Q: What is the target, and where does the antibody sit on it?

A: It is the phosphocarrier protein HPr. The modelled site is an alanine-rich helical face, with a neighbouring strand and loops. Structures and binding effects here all come from computation, not experiment.

Q: The target sequence is: MSEANGQPLVRELPILNKKGLHARASAKFVQTVENFPDAEVKVTRNGETVHGSSIMGLMMLSAGIGSSITVETSGAQAAEAMAAIEALLADRFHEEE

The starting antibody Fv is: VH: QVQLVQSGAEVKKPGSSVKVSCKASGGSINQFMVSWVRQAPGQGLEWMGWIFRAAGVTNYAQKFQGRVIITADESSNTAYMELNSLKSEDTAVYYCAKVELIPSSPTSGLYILFFDIWGQGTMVTVSS VL: DIVLTQTPLSLPVSLGDQASISCRSSQSLLDSDGNNNLHWYLQKPGQSPKLLIYKASERASGVPDRFSGSGSGTDFTLKISRVEAEDLGVYFCSQAEFLGPFTFGAGTKLELK

The predicted pose of the binder on its target:
């Protein structure tokens, strides 16, 4: 029934929350990623790539509102991890602004 | 393989609330979307909302906004749907279902979504 | 909001007949990657719905090849080449958008005449 879910996915996702990828948003990103132990997540901005499980790495990308990040997921849970990350960012990291 | 087992039938009075449970096995409730769909006797299927627990995101159908609360508990691996201010029109079988997500392509941000696993259904009867 | 209109609502058949069920969408369900986001479910009497066809034409695991789906954009058809007793029930078409609402057609009851 389901298609193979190990295919790498790469997407450019906009930062929609006012504070961008600050400490709390980065922590929520990591918490989301940690639900998917069979997915590897990499995040790139301005040529710099960090692991999606690194709060400090994500913060160092300095991604503010109106910028974007490139997210790559791979492994058996790549599709689920990508969809969860997209939902989180579209919901502005659960921040009201 | 994921399985979804729902709580038993309930009889309720108008104005009260019901909370239906949906216990997952064979997979973690935190790793997939769970959707709730109801069916009044002799009627079609009506989507109520979903939860994507990994992202901490819920989405409710406009008709139920303000009356439905969908939650999930990781420790019991169980999703819940609570419907408040019950009316006789809320008499229905309530289903939980796992949403399958298939990327449409590696890069487009589009998904194909459907219900691949359904719970057995929970009859809720609202009568005075 | 996307509306799915199924015809007919009731389809009386004899066993062995070919059956055809239509689903029309108020908006195109063909995405920019060329996939049709239209799915079919069968609900047998007393049972939960079960996935039959996804992406307009792809049979779910265990679904016999007498079931076929076709169509694109706004017009979709489910065909059963030879109806068997186990095929009786209500057929629903469905669509969903990521982060958007999920919707169903009203259903088509396949029943013995």
């Amino acid at each position: 029934m389901s298609e193979a879910n190990g295919q790498p996915l790469v997407r450019e996702l906009p930062i929609l929350n006012k504070k961008g990828l600050h400490a709390r948003a980065s922590a929520k990103f990591v918490q989301t990623v940690e639900n998917f132990p069979d997915a590897e997540v990499k995040v790139t901005r301005n040529g710099e790539t960090v692991h999606g499980s690194s709060i400090m790495g994500l913060m160092m990308l300095s991604a503010g509102i109106g910028s974007s990040i490139t997210v790559e997921t791979s492994g058996a849970q790549a599709a689920e991890a990508m969809a969860a990350i997209e939902a989180l960012l579209a919901d502005r990291f659960h921040e009201e602004e | 393989q994921v399985q979804l087992v729902q709580s038993g039938a309930e009889v309720k009075k108008p104005g009260s609330s019901v909370k239906v449970s949906c216990k997952a096995s064979g997979g973690s409730i935190n790793q997939f979307m769970v959707s709730w769909v109801r069916q009044a006797p002799g009627q079609g299927l009506e989507w109520m909302g979903w939860i994507f627990r990994a992202a901490g995101v819920t989405n409710y159908a406009q008709k139920f906004q303000g009356r439905v609360i969908i939650t999930a508990d990781e420790s019991s691996n169980t999703a819940y749907m609570e419907l408040n201010s019950l009316k006789s029109e809320d008499t229905a079988v309530y289903y939980c279902a796992k949403v399958e997500l298939i990327p449409s392509s590696p890069t487009s941000g589009l998904y194909i979504l459907f219900f691949d696993i359904w719970g057995q259904g929970t009859m809720v009867t609202v009568s005075s | 909001d996307i509306v799915l209109t199924q015809t007919p609502l009731s389809l009386p058949v004899s066993l062995g007949d070919q059956a055809s069920i239509s689903c029309r969408s108020s908006q195109s369900l063909l995405d920019s990657d060329g996939n049709n986001n239209l799915h079919w479910y069968l609900q047998k009497p007393g049972q939960s719905p079960k996935l039959l066809i996804y992406k307009a034409s792809e049979r779910a695991s265990g679904v016999p090849d007498r079931f076929s789906g076709s169509g694109s954009g706004t017009d979709f058809t489910l065909k059963i080449s030879r109806v068997e007793a186990e095929d009786l029930g209500v057929y629903f078409c469905s669509q969903a958008e990521f982060l958007g609402p999920f919707t169903f057609g009203a259903g088509t009851k396949l029943e013995l005449k």

How are residues named?

A: Numbering is sequential along each chain. HC and LC mark the antibody's heavy and light chains; unmarked residues belong to the target. Each variant is compared with the working design, the best so far.

Q: What does HC F52Y/A54G do in CDR-H2?

A: It is predicted to diminish binding sharply. HC F52 originally rests against A83 and A84, while HC A54 touches N35 and F36 and hydrogen-bonds to T32 through its backbone. The variant cannot be placed reliably. An added hydroxyl may suit the nonpolar patch poorly, or glycine may loosen the loop.

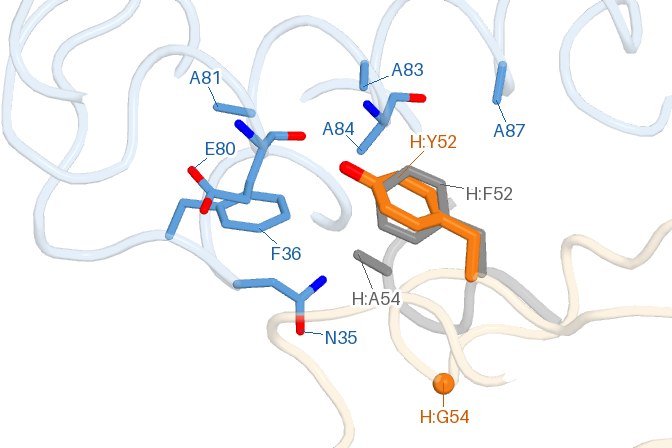
HC F52Y/A54G overlaid on the earlier pose near N35, F36, A83 and A84, with old side chains gray, new ones orange and target residues blue. Here and below, any dashes link polar atoms that lie close in one sampled model; the text counts only contacts that most of the models share.

Q: And HC E100Q, in CDR-H3?

A: That is a predicted gain, and it enters the working design. Neither side chain keeps a steady hold on the target, so contacts do not explain it. Removing a negative charge near an acidic surface might help.

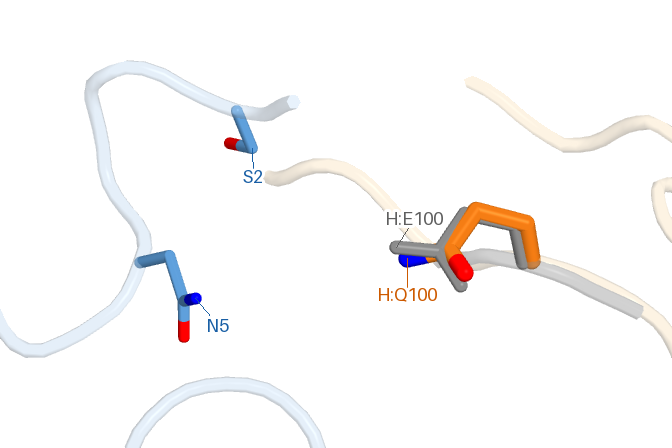
HC E100Q, shown with target S2 and N5.

Q: How about HC S105D/Y111R, in the same loop?

A: This variant is predicted to bind far more weakly. The backbone hydrogen bond from HC S105 to R11 disappears. HC Y111 lies against A83 and E86 and hydrogen-bonds to E86; arginine forms a salt bridge with E86 but brings positive charge close to R11. Repulsion and lost packing could both contribute.

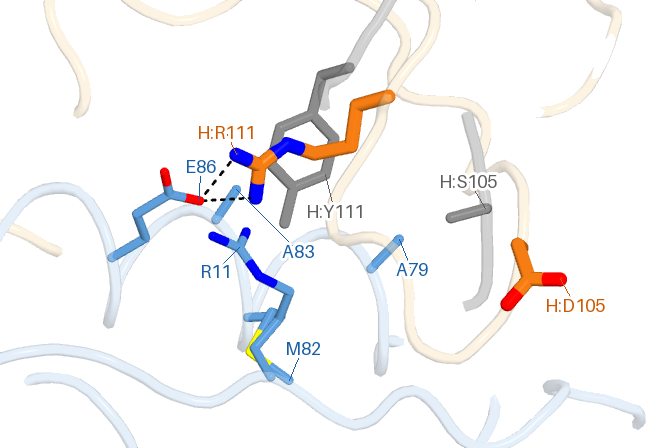
HC S105D/Y111R with target R11, A83 and E86.

Q: What happens with HC G109E?

A: A large loss is predicted. The glycine only grazes R11 and E86, and with glutamate no dependable pose emerges. The loop may lack room for it, or E86 may repel it.

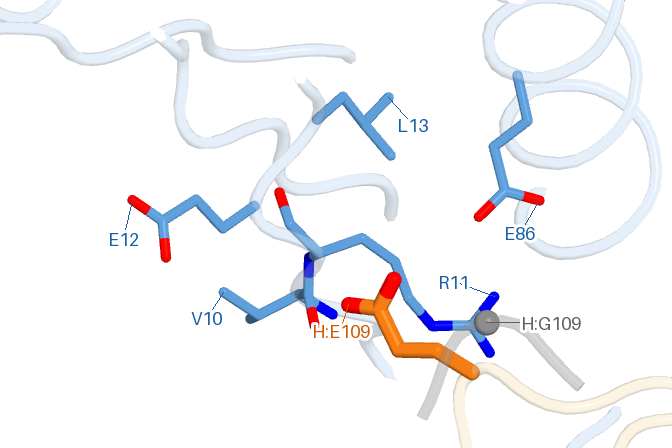
HC G109E superimposed on the earlier pose, near R11 and E86.

Q: What about HC G56D/Y111V?

A: It is predicted to bind much worse. HC D56 keeps glycine's backbone hydrogen bond to H94, but valine loses tyrosine's contacts with A83 and E86. The HC P106 backbone also releases R11, while HC A54 gains a backbone bond to N35 and LC F98 reaches A87. Losing the ring is a plausible cause, though aspartate may share responsibility.

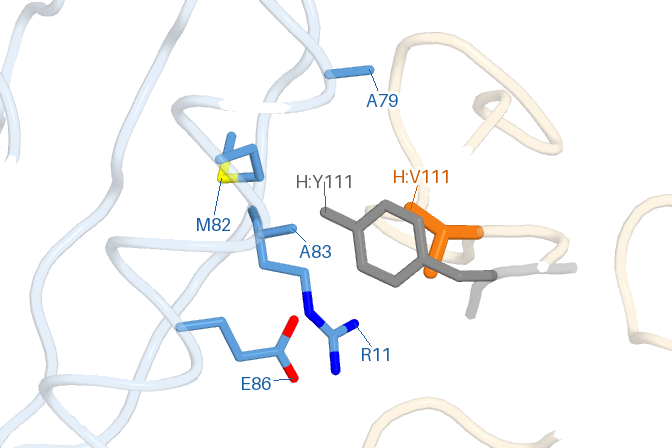
HC Y111V beside target R11, A83 and E86.

Q: How does HC P106R/L110V fare?

A: It is predicted to boost binding, and both substitutions join HC E100Q in the working design. Arginine retains proline's backbone hydrogen bonds to V10 and R11, and its long side chain adds packing against Q7 and L9. HC L110 merely brushes R11, and valine has no lasting contact. The added packing is an appealing explanation, but this pair cannot assign credit.

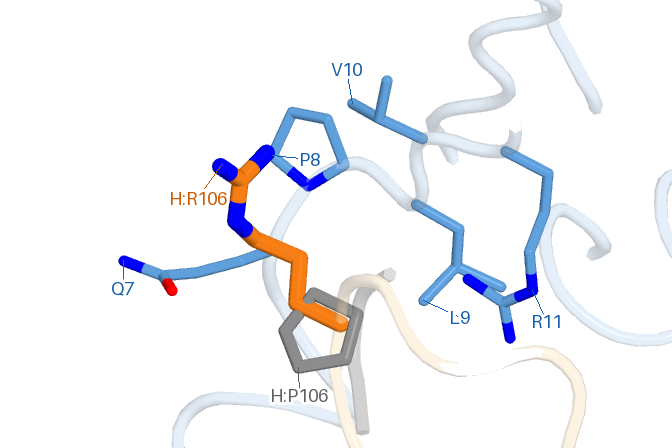
HC P106R alongside target Q7, L9, V10 and R11.

Q: And HC P103I?

A: It is predicted to be tolerated, with no clear change, and is not adopted. Isoleucine covers L9 and A79 as proline does, suggesting that either nonpolar shape fits. Elsewhere, HC L101 picks up A79 and HC A55 loses touch with A87.

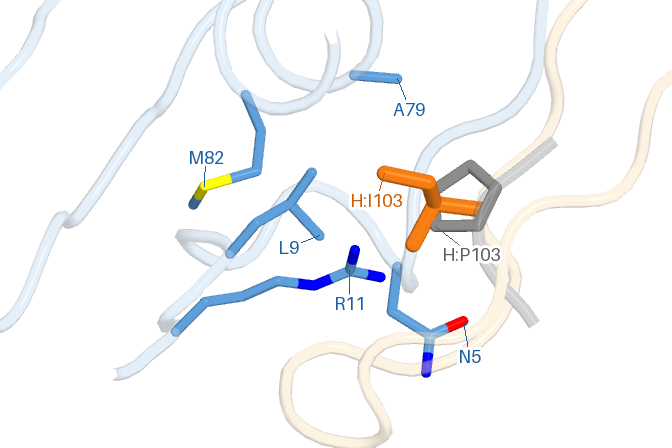
HC P103I with target L9 and A79.

Q: What does HC P103T/Y111S do?

A: The pair is predicted to be very damaging. Threonine keeps proline's contact with L9 but not A79, and serine preserves none of tyrosine's steady contacts with A83 and E86. Both are small and polar, and probably leave this surface less well covered.

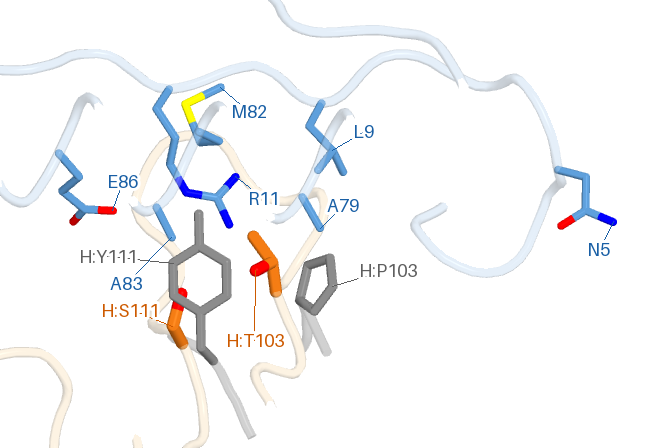
HC P103T/Y111S with target L9, A79, A83 and E86.

Q: Back in CDR-H2, what of HC A55K?

A: Lysine is predicted to diminish binding greatly. The alanine nestles against A84, A87 and L88, with its backbone bonded to H94. The variant has no trustworthy pose, so a long, charged side chain presumably does not fit this snug, nonpolar spot.

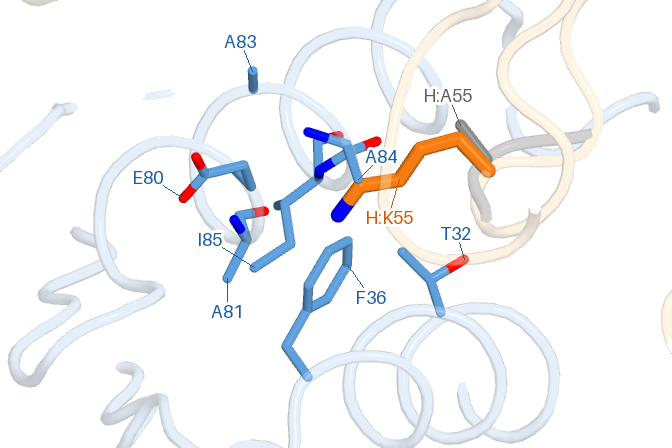
HC A55K overlaid on the earlier pose, near F36 and A84.

Q: How about HC G56F/Y111H?

A: It is predicted to bind far worse. Phenylalanine keeps the backbone bond to H94 and adds contacts with target K28, Q31 and H94. Histidine reproduces tyrosine's packing and its hydrogen bond to E86. HC A55 does lose its backbone bond to H94, hinting at a disturbed loop, but the contacts hardly account for so large a drop.

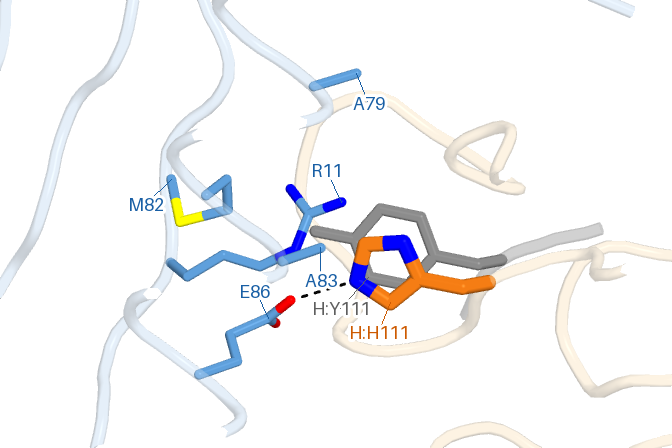
HC Y111H near target A83 and E86.

Q: And HC L101F/T107N?

A: That brings a steep predicted loss. Phenylalanine meets A83 as leucine does, and asparagine, like threonine, only skims V10 and R11. However, packing is lost between HC A55 and A87, HC R106 and L9, and HC Y111 and E86. The bulkier ring might shift the fit, though neither substitution is isolated.

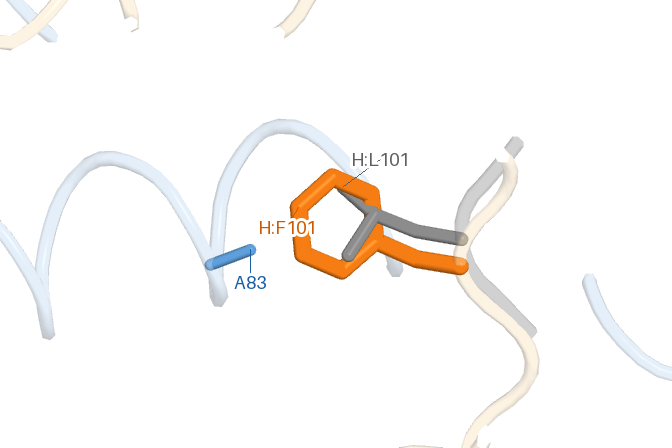
HC L101F next to target A83.

Q: What about HC G109A together with LC F98L, in CDR-L3?

A: This variant is predicted to bind more weakly. Alanine stays at the fringe of R11 and E86, as glycine does, and leucine takes over phenylalanine's contacts with A83 and E86. LC L99 gains A90, but HC A55, HC R106 and HC Y111 stop packing against A87, L9 and E86, respectively. Either substitution could be responsible.

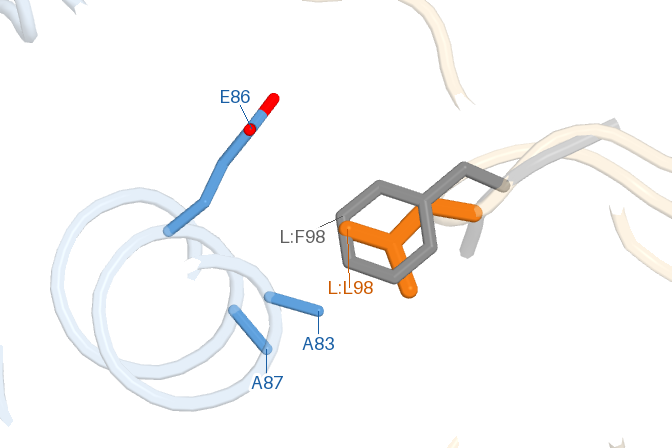
LC F98L with target A83, E86 and A87.

Q: What does HC S108R do?

A: Predicted binding is essentially unchanged, so serine stays. Both residues hydrogen-bond to R11 through the backbone, which may be why the side chain matters little. HC Y111 gains a hydrogen bond to R11 without evident benefit.

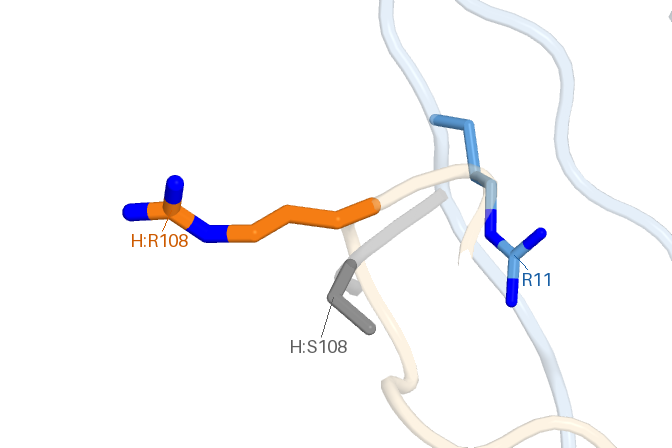
HC S108R beside target R11.

Q: And reversing a charge with HC R106E?

A: It is predicted to bind worse. Glutamate touches and hydrogen-bonds to Q7 and keeps the backbone bond to V10, but gives up arginine's L9 packing and backbone bond to R11. HC A55 also slips from A87. Arginine's reach or charge therefore seems useful here.

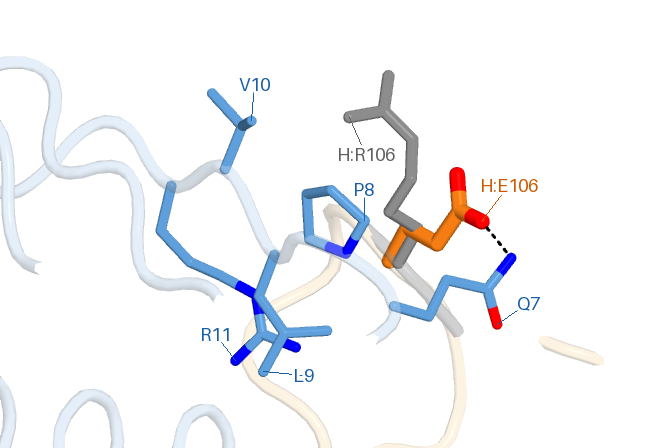
HC R106E with target Q7, L9, V10 and R11.

Q: How does HC Q31R/I102E fare?

A: It is predicted to be severely damaging. In CDR-H1, arginine keeps glutamine's contact with F36 and its bond to the N35 backbone, and adds P37, but loses the hydrogen bond to Q77. HC 102 has no steady target contact either way, and HC A55 loses A87. The missing bond could matter, as could a new charge replacing a hydrophobic residue within CDR-H3.

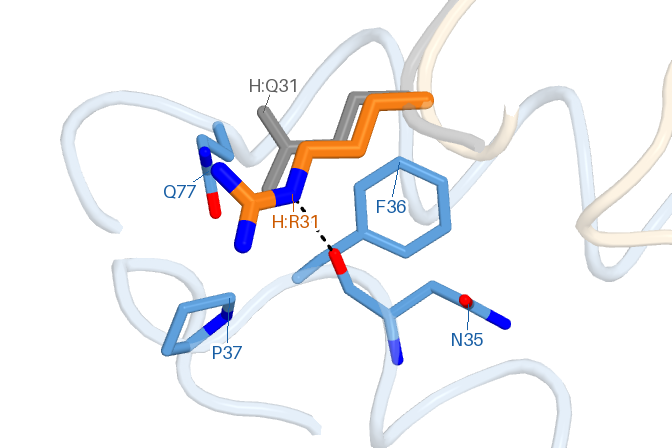
HC Q31R with target N35, F36, P37 and Q77.

Q: What about LC F98L alone?

A: The result is a predicted loss. Leucine still meets A83 and E86, but the same heavy-chain packing against A87, L9 and E86 disappears as when it accompanies HC G109A. This substitution is thus sufficient for that pattern, and the aromatic ring may help seat the neighbouring loops.

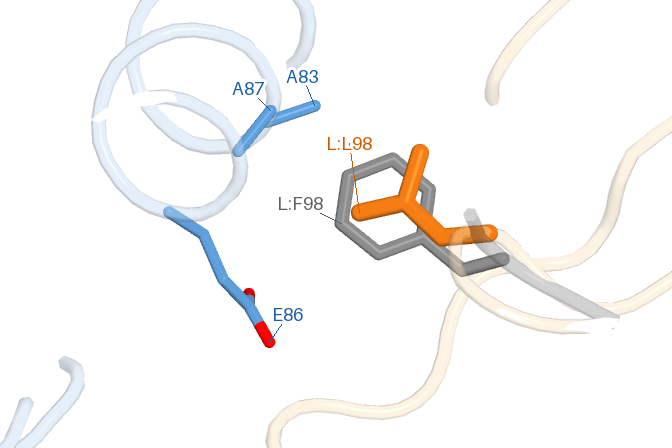
LC F98L near target A83, E86 and A87.

Q: Which design comes out best overall?

A: The one carrying HC E100Q/P106R/L110V. It is predicted to bind far more tightly than the starting antibody, with a confidently modelled interface.

Its sequence is: VH: QVQLVQSGAEVKKPGSSVKVSCKASGGSINQFMVSWVRQAPGQGLEWMGWIFRAAGVTNYAQKFQGRVIITADESSNTAYMELNSLKSEDTAVYYCAKVQLIPSSRTSGVYILFFDIWGQGTMVTVSS VL: DIVLTQTPLSLPVSLGDQASISCRSSQSLLDSDGNNNLHWYLQKPGQSPKLLIYKASERASGVPDRFSGSGSGTDFTLKISRVEAEDLGVYFCSQAEFLGPFTFGAGTKLELK

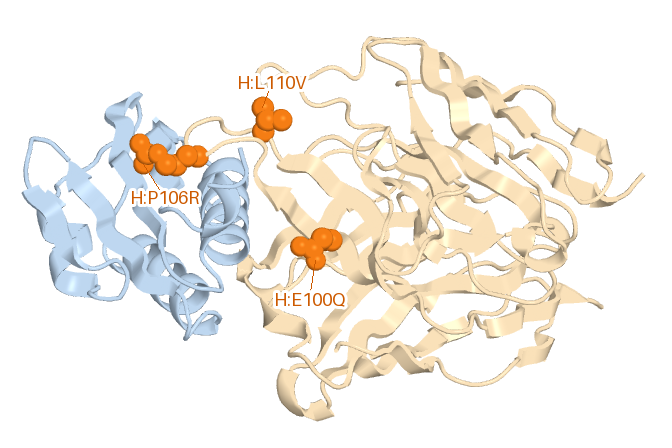
The whole final complex, with the target pale blue, the antibody pale orange and side chains that differ from the start as orange spheres.

Q: What does this target want from a binder?

A: The predictions favor close nonpolar coverage of A83, A84 and A87, supplied by HC F52, A55, V57, L101 and Y111 and by LC F98 and L99. They favor a small residue at HC 55 and phenylalanine over leucine at LC 98. Tyrosine at HC 111 combines packing with a hydrogen bond to E86; every variant replacing it is predicted to bind much worse, although each carries another substitution.

Along the strand, they favor proline or isoleucine at HC 103, arginine at HC 106, and backbone hydrogen bonds to V10 and R11. Neutral glutamine is preferred to glutamate at HC 100. At the edges, the best model retains HC N30 and Q31 by N35, and CDR-H2 backbone bonds to T32 and H94.

The predictions argue against lysine at HC 55 and glutamate at HC 106 or 109, and against assuming that an extra contact or salt bridge makes a better design.